Substitutions in an antibody Fv against ThiS

The target is thiamine biosynthesis protein ThiS from Desulfotignum: MEIELRLYGGLNRYAPDGQTCSACLVAPSATISDAVTRLGIPGTVHITVLRNGRREDMSTRLEPGDTLTLLPDIDGG

The starting Fv, numbered sequentially along each chain: VH: EVQLVQSGAEVKKPGSSVKVSCKASGYTFTYSIINWVRQAPGQGLEWMGEIDLLSDDTFYAQKFQGRVTITADKSTSTAYMELSSLRSEDTAVYYCAREEFDVEKLGMFDYWGQGTTVTVSS VL: DIQMTQSPSSLSASVGDRVTITCRISENVYSQLAWYQQKPGKAPKLLIYAADSLEDGVPSRFSGSGSGTDFTLTISSLQPEDFATYYCQHGKKMTRTFGQGTKLEIK

Predicted starting complex, target first:
């Protein structure tokens, strides 16, 4: 199934093509964790993941057309 | 308090360029995205582009691709927007606006500069 | 292209009226929708973020609702200072757009 992946704050460097916004194919039963783990982001890089603009458990199953947004954990001003 | 203070009004001839500055204060400049939005007289708001200040990545609206350049100087907490090959249709008020790395406010502009009037006339 | 249409384009109402402005979007933006107020000669001011969350310092007579493609801004009891143009804006990255605006006149 296809989802949209959006990467903020330089996280696009972990995408295969370096794009900040891209379509991504995942297995039909993939979770948020499955999709994020495929990027290979180092465990020392702390991130926040949003599904369709909201925080959800990493075990949440994705649906076709979902948008995953990743941003680095930072203190906002 | 968060403030975005823009450079003063400009009068330009067709074919020239303009560079508008936006100085930020009251927050950590590099933990934000600066967006540029313009408004022609009597018209609505038009998004031009952005710079992600954590990564220095820039993104431009298709209409302005090739004419707009957005940059920043992190040492002075100042963003810049340069628009080249000016036409009379580019006469507008140009705003900078802050987008914060906030889960609920991502993609939305919580603080705006006062605006910079750019007039393009021969 | 994401199309955004506000209704109505202009509106006259009396002090104390309940006013409703709608925004329809050609694509599902979930709750990534903001409302802005702009007075003549002034920069826009954020009123509502995430479709229904009130920005700090905004009077509680303002509220937002909706998700997906249909969104509503409501002013529960119109005040004289609410004369302005109101814009919806989606926060979907790389396709950011504003609605065409709704001019609110008090009559």
């Amino acid at each position: 199934m296809e989802i949209e992946l959006r990467l903020y704050g330089g996280l696009n460097r972990y995408a295969p093509d370096g794009q900040t916004c891209s379509a991504c194919l995942v297995a039909p039963s993939a979770t948020i964790s499955d999709a994020v783990t495929r990027l290979g982001i180092p465990g020392t890089v702390h991130i926040t993941v949003l599904r369709n603009g909201r925080r959800e458990d990493m075990s949440t199953r994705l649906e076709p057309g979902d948008t995953l947004t990743l941003l680095p954990d930072i203190d906002g001003g | 308090e968060v403030q975005l203070v823009q450079s003063g009004a400009e009068v330009k001839k067709p074919g020239s360029s303009v560079k508008v500055s936006c100085k930020a204060s009251g927050y950590t400049f590099t933990y934000s995205i600066i967006n540029w939005v313009r408004q022609a007289p009597g018209q609505g708001l038009e998004w031009m582009g952005e710079i992600d200040l954590l990564s220095d990545d820039t993104f431009y609206a298709q209409k302005f691709q090739g004419r707009v350049t957005i940059t920043a100087d992190k040492s002075t907490s100042t963003a810049y927007m340069e628009l080249s090959s000016l036409r009379s249709e580019d006469t507008a008020v140009y705003y900078c606006a802050r987008e914060e790395f906030d889960v609920e406010k991502l993609g939305m502009f919580d603080y705006w500069g006062q605006g910079t009037t750019v007039t393009v006339s021969s | 292209d994401i199309q955004m249409t506000q209704s109505p384009s202009s509106l006259s109402a009396s002090v104390g009226d309940r006013v409703t402005i709608t925004c329809r979007i050609s694509e599902n933006v979930y709750s990534q929708l903001a409302w802005y107020q702009q007075k003549p000669g002034k920069a826009p001011k954020l009123l509502i973020y995430a479709a229904d969350s009130l920005e700090d310092g905004v009077p509680s007579r303002f509220s937002g609702s909706g998700s997906g493609t249909d969104f509503t801004l409501t002013i529960s009891s119109l005040q004289p200072e609410d004369f302005a143009t109101y814009y919806c804006q989606h926060g979907k990255k790389m396709t950011r757009t504003f609605g065409q605006g709704t001019k609110l006149e008090i009559k």

All structures and binding effects here come from computation rather than measurement.

Trial 1. Is VH D57W good or bad for predicted binding? Result: Neither. In CDR-H2, D57 only grazes target N12, whereas tryptophan lies against it. The larger side chain fits, but covering a polar residue apparently gains little. The starting design remains the parent sequence.

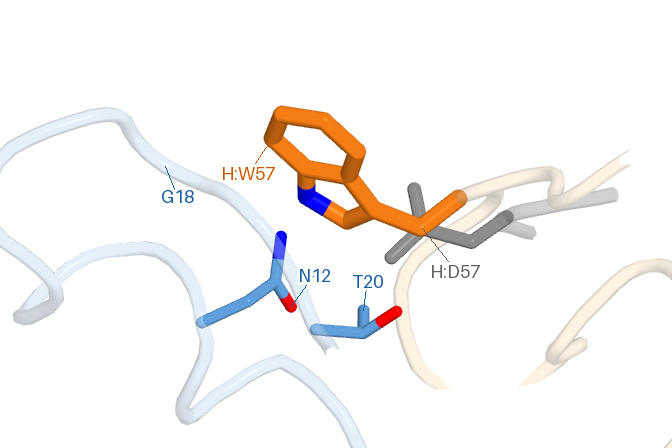
VH D57W near target N12, G18 and T20, with the old side chain gray, the new one orange and target residues blue. In every panel, a dashed line is a polar contact in that particular model; the text goes by what most predictions agree on, which may be fewer bonds.

Trial 2. Does predicted binding go down after VH R98G + F101L? Result: No, it stays level. In CDR-H3, neither residue at 98 holds a target contact. F101 spans target Y8, G9, L71 and I74, while the smaller leucine keeps only Y8. New contacts from VL Q32 to target N52 and G53, and from VL K92 to target G65, may compensate. Neither substitution is kept.

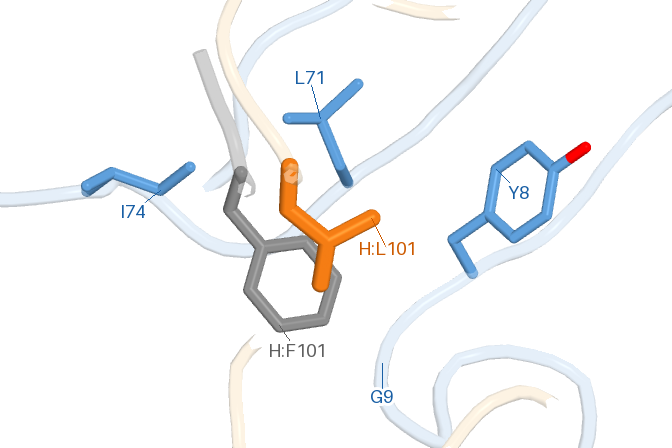
VH F101L with target Y8, G9, L71 and I74.

Trial 3. How is modelled binding affected by VL R96N? Result: It isn't, really. R96 in CDR-L3 only brushes target Y8, and asparagine has no lasting contact, so the long, charged side chain seems to contribute little. The parent sequence stands.

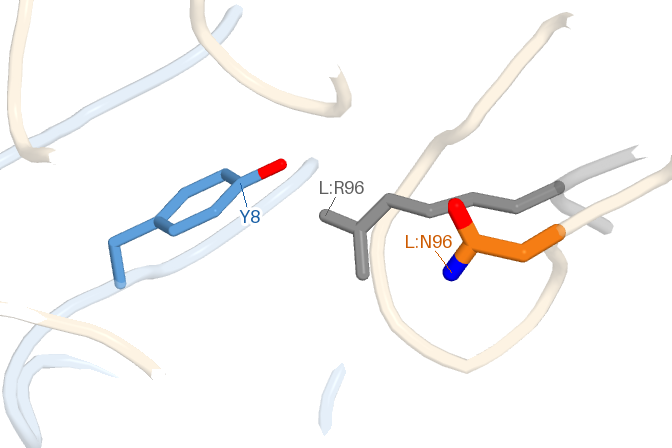
VL R96N with target Y8.

Trial 4. Does VH L106A help, hurt or leave predicted binding alone? Result: It hurts. L106 in CDR-H3 rests against target Y8, and with alanine the complex can no longer be modelled reliably. A methyl group is probably too small to supply the hydrophobic surface needed beside that ring. Leucine stays.

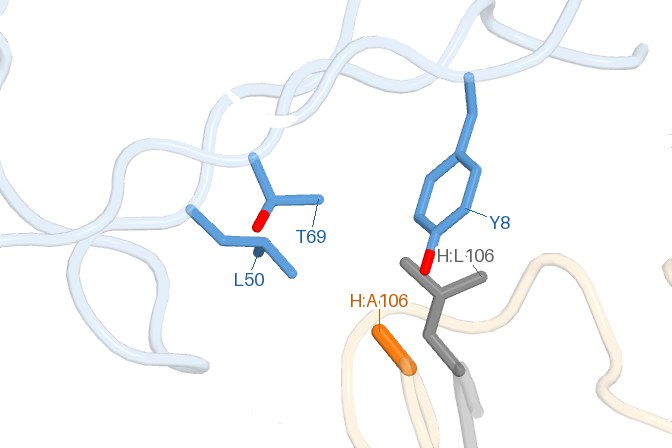
VH L106A with target Y8, L50 and T69.

Trial 5. VL M94I is predicted to impair recognition of the target: true? Result: Not true; predicted recognition improves greatly. M94 in CDR-L3 skims target T20 and C21, whereas isoleucine settles against target R6 and C21. Elsewhere, VH D57 gains contact with target T20, VH F59 with target C21 and VL Q32 with target N52, while VH F101 leaves target G9 and VH L106 leaves target Y8. A compact, branched side chain may seat the Fv better on the target's strands. This becomes the parent sequence.

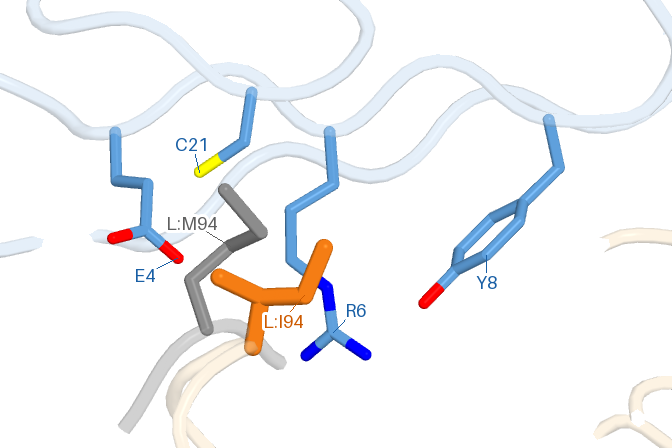
VL M94I with target E4, R6, Y8 and C21, the old binder laid onto the new pose.

Trial 6. Is VH L54P good or bad for predicted binding? Result: Good. Both residues lie against target G9, so the differences appear elsewhere in CDR-H2. VH E50 and D52 close in on target Y8, and VH D57 trades a hydrogen bond to target N12 for one to the backbone of target T20. Proline restricts the main chain and may hold the loop in a shape that suits these contacts. L54P joins the parent sequence.

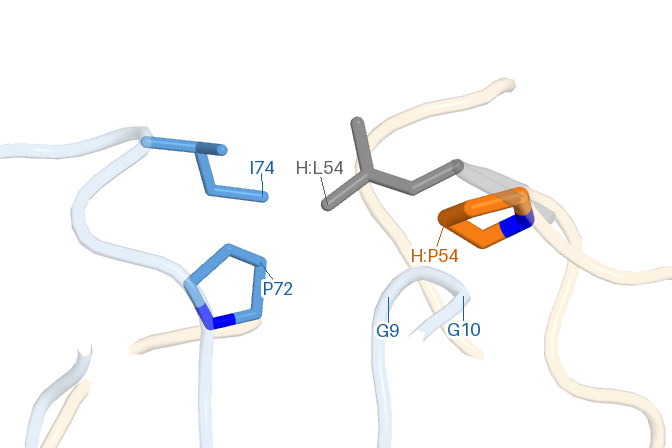
VH L54P with target G9, G10, P72 and I74.

Trial 7. Does predicted binding go down after VH D52N + VL Q32E? Result: Yes, sharply. In the parent sequence, VH D52 touches target Y8 and hydrogen-bonds to the backbone of target G9. VL Q32, in CDR-L1, meets target N52 and G53 and bonds to the latter's backbone. The variant yields no dependable model of the complex. Exchanging acid and amide alters both charge and hydrogen bonding at each site, and either change could be responsible. Both are discarded.

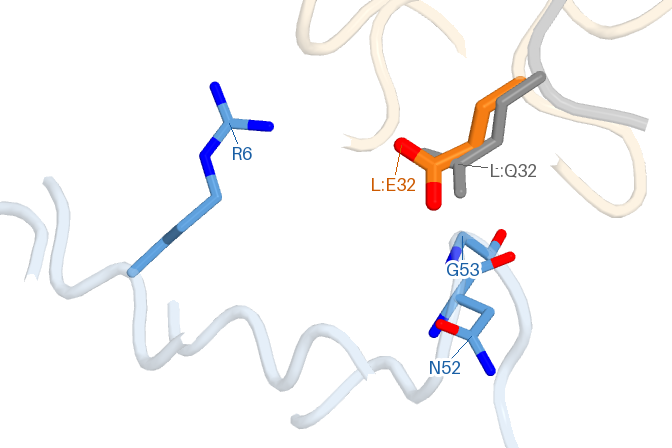
VL Q32E with target R6, N52 and G53.

Trial 8. How is modelled binding affected by VL Q32M + G91S? Result: Positively. Methionine keeps the contact with target N52 and G53 but gives up glutamine's hydrogen bond, which is evidently dispensable in this pairing. Position 91 in CDR-L3 bonds to target R6 through its main chain as either glycine or serine. VH F101 regains target G9 and VL K92 adds a hydrogen bond to target T67, while VH L106 loses touch with target L71. The credit cannot be divided, and both substitutions enter the parent sequence.

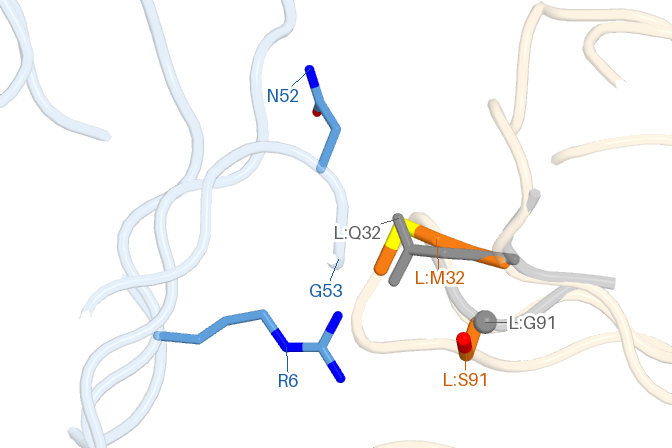
VL Q32M + G91S with target R6, N52 and G53.

Trial 9. Does VH S55G help, hurt or leave predicted binding alone? Result: It is neutral. S55 in CDR-H2 has only glancing contact with target G10, N12 and T20, and glycine just brushes G10. The hydroxyl seems to add little. The parent sequence keeps serine.

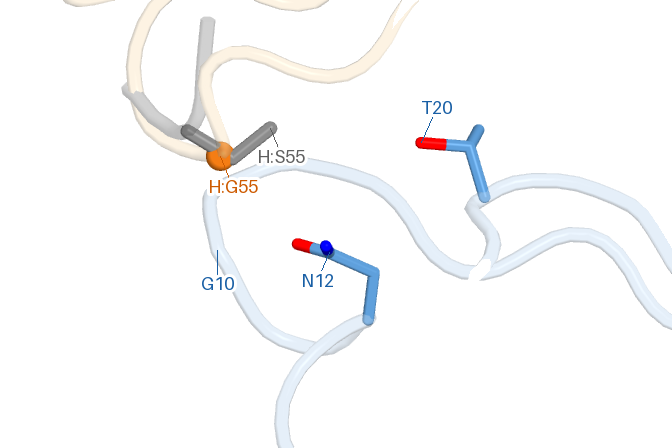
VH S55G with target G10, N12 and T20.

Trial 10. VL T95I is predicted to impair recognition of the target: true? Result: True, predicted recognition is impaired. Neither residue makes a steady target contact, so the contacts do not explain the loss. An indirect effect on the shape of CDR-L3 is possible. Threonine is retained.

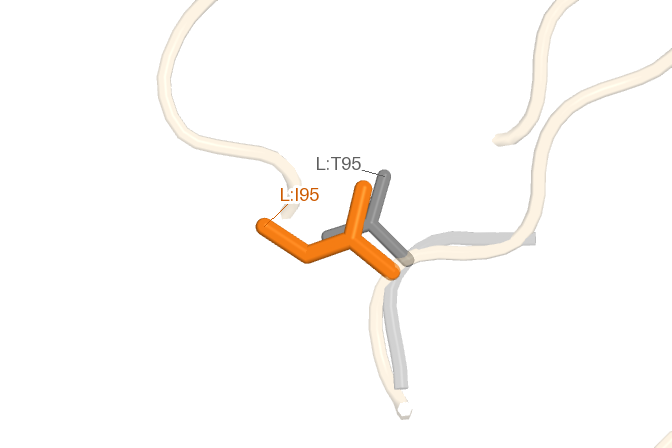
VL T95I, with no target residue close enough to be drawn.

Trial 11. Is VH L106I good or bad for predicted binding? Result: Neither. Leucine now touches target Y8 and T69. Isoleucine keeps Y8 and exchanges T69 for target L71, which VH F101 gives up. Taken with the alanine trial, this suggests that hydrophobic bulk matters more here than branching. The parent sequence is unchanged.

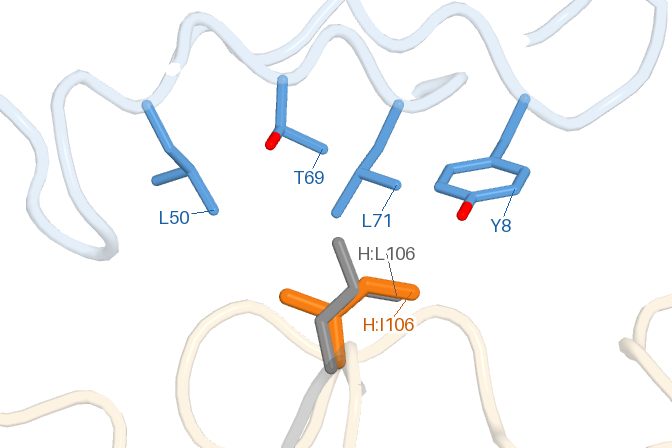
VH L106I with target Y8, L50, T69 and L71.

Trial 12. Does predicted binding go down after VL K92Y? Result: Yes, steeply. K92 in CDR-L3 hydrogen-bonds to the backbone of target G65, and to target T67 through both side chain and main chain. With tyrosine, the Fv cannot be placed on the target with confidence. A rigid, neutral ring probably cannot stand in for an amine on a flexible arm. Lysine stays.

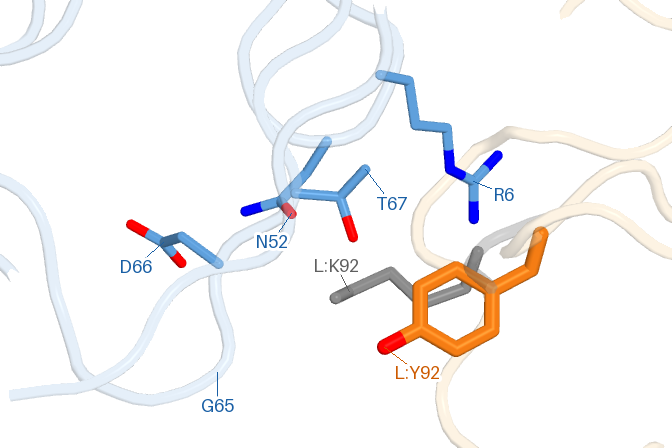
VL K92Y with target R6, N52, G65, D66 and T67.

Trial 13. How is modelled binding affected by VL Y30R? Result: Negatively. Y30 in CDR-L1 lies against target N52 and hydrogen-bonds to it. Arginine keeps the contact and forms a salt bridge with target D66, but loses the bond to N52. VH D57 also lets go of target T20 and bonds to target N12 instead. The new charge pair apparently does not repay these losses, and the substitution is dropped.

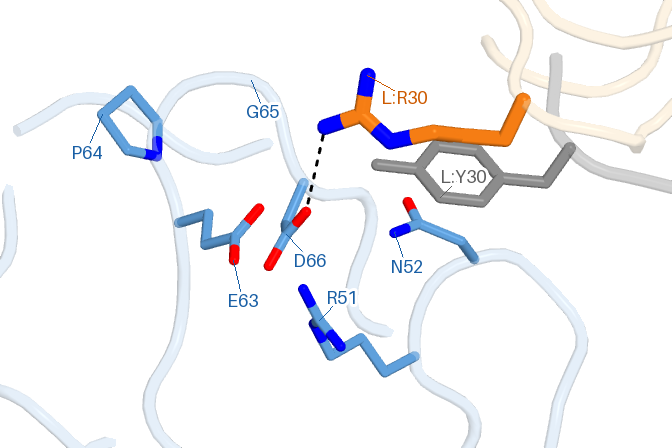
VL Y30R with target R51, N52, E63 and D66.

Trial 14. Does VH S55I + L106I help, hurt or leave predicted binding alone? Result: It hurts badly. I55 presses against target G10, which serine only grazes. I106 touches target Y8 and L71, as it does alone, and VH F101 again loses L71. This time VH E50 also loses its close fit against target Y8. Since L106I alone is neutral in the same parent sequence, suspicion falls on S55I or the combination. Serine and glycine both suit position 55, so added bulk may displace CDR-H2. Neither substitution is kept.

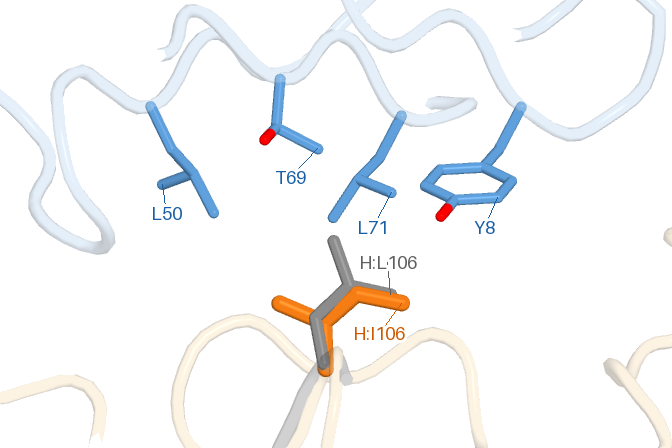
VH L106I with target Y8, L50, T69 and L71.

Trial 15. VL I94F is predicted to impair recognition of the target: true? Result: True, predicted recognition suffers. Phenylalanine preserves isoleucine's main-chain hydrogen bond to target E4 and its contacts with target E4, R6 and C21, and it also reaches target S22. No lost contact explains the decline. As methionine also fares worse than isoleucine, the site may prefer a compact shape to a longer reach. Isoleucine remains.

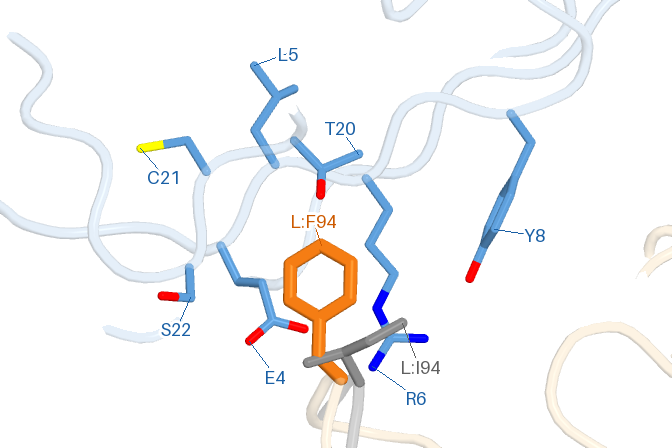
VL I94F with target E4, R6, C21 and S22.

Trial 16. Is VL Y30G good or bad for predicted binding? Result: Very bad. Glycine gives up both the contact and the hydrogen bond with target N52. VL K92 loses a hydrogen bond to target T67, though it rests against that residue. VH E50 loosens from target Y8, and VH F59 takes over VH D57's snug contact with target T20. Arginine, which still touches target N52, costs less, suggesting that both tyrosine's bulk and its hydrogen bond count. The parent sequence stands.

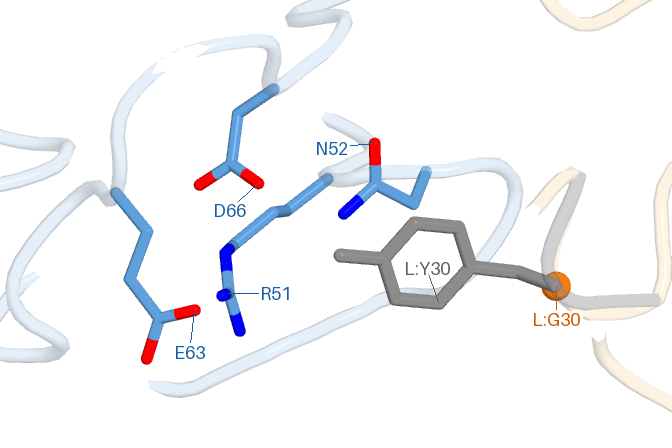
VL Y30G with target R51, N52, E63 and D66.

Trial 17. Does predicted binding go down after VL K92T? Result: Yes, by a wide margin. Threonine, like tyrosine, leaves no trustworthy model of the complex. Both offer a hydroxyl, so polarity alone seems insufficient. Lysine's bonds to target G65 and T67 probably depend on its reach and charged tip. It is retained.

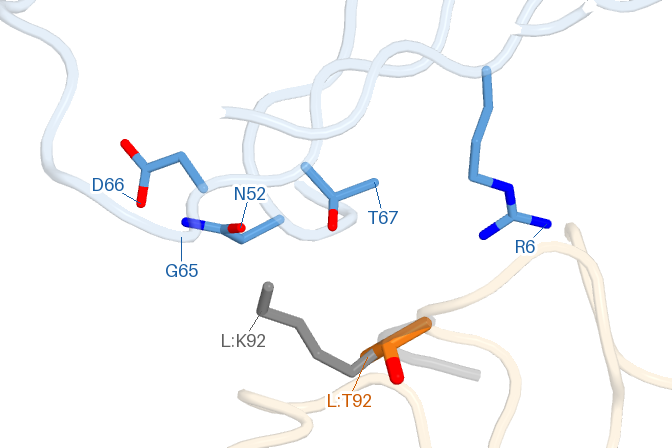
VL K92T with target R6, N52, G65, D66 and T67.

Trial 18. How is modelled binding affected by VH D52L? Result: Very negatively. Aspartate sits against target Y8 and bonds to the backbone of target G9, whereas leucine only skims target R6, L7 and T20. VH E50 loses its hold on target Y8, and VH D57 loses a hydrogen bond to target T20. VH E99 gains a salt bridge with target R6 and a hydrogen bond to target Y8, and VH F59 meets target T20, but these do not compensate. Leucine cannot accept a hydrogen bond through its side chain, which may unsettle the whole CDR-H2 arrangement. Aspartate stays.

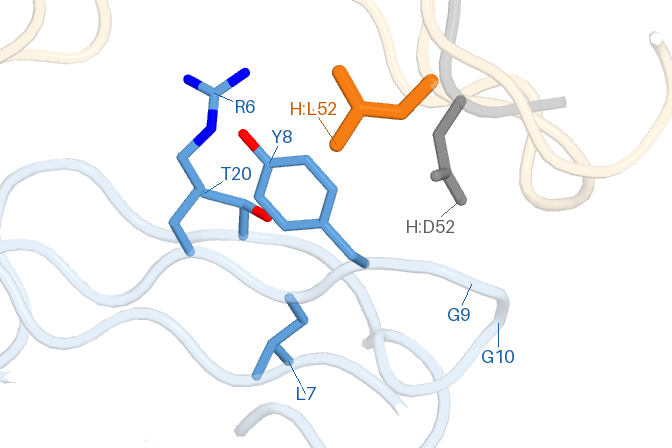
VH D52L with target R6, L7, Y8, G9 and T20.

The best design is the parent sequence from trial 8, carrying VH L54P and VL Q32M + G91S + M94I. It is predicted to bind far better than the starting design, and its interface is modelled with confidence.

Its sequence is: VH: EVQLVQSGAEVKKPGSSVKVSCKASGYTFTYSIINWVRQAPGQGLEWMGEIDLPSDDTFYAQKFQGRVTITADKSTSTAYMELSSLRSEDTAVYYCAREEFDVEKLGMFDYWGQGTTVTVSS VL: DIQMTQSPSSLSASVGDRVTITCRISENVYSMLAWYQQKPGKAPKLLIYAADSLEDGVPSRFSGSGSGTDFTLTISSLQPEDFATYYCQHSKKITRTFGQGTKLEIK

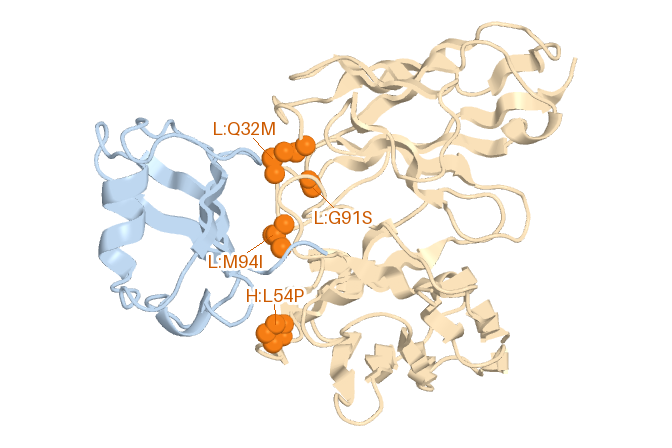
The whole final complex, target pale blue and binder pale orange, with side chains that differ from the start as orange spheres.

Around target Y8 and G9, the predictions favor a mix of hydrophobic cover and hydrogen bonding. VH I33, F101 and L106 surround Y8, VH E50 bonds to it, and VH D52 bonds to the backbone of G9. VH 106 does well with leucine or isoleucine, VH 54 with proline, and VH 55 with a small residue. Nearby, VH D57 bonds to target T20, VH F59 covers target C21, and VH V103 meets target L50.

On the light chain, the predictions favor a compact, branched isoleucine at VL 94 against target E4, R6 and C21, lysine at VL 92 for target G65 and T67, and tyrosine at VL 30 for target N52. VL M32 and S91 are favored as a pair.

They argue against alanine at VH 106, leucine at VH 52, the VH D52N + VL Q32E pair and, probably, bulk at VH 55. They also disfavor replacing VL Y30 or K92, an aromatic ring at VL 94, and isoleucine at VL 95. An extra contact or salt bridge is no guarantee of better predicted binding, especially when existing hydrogen bonds are lost.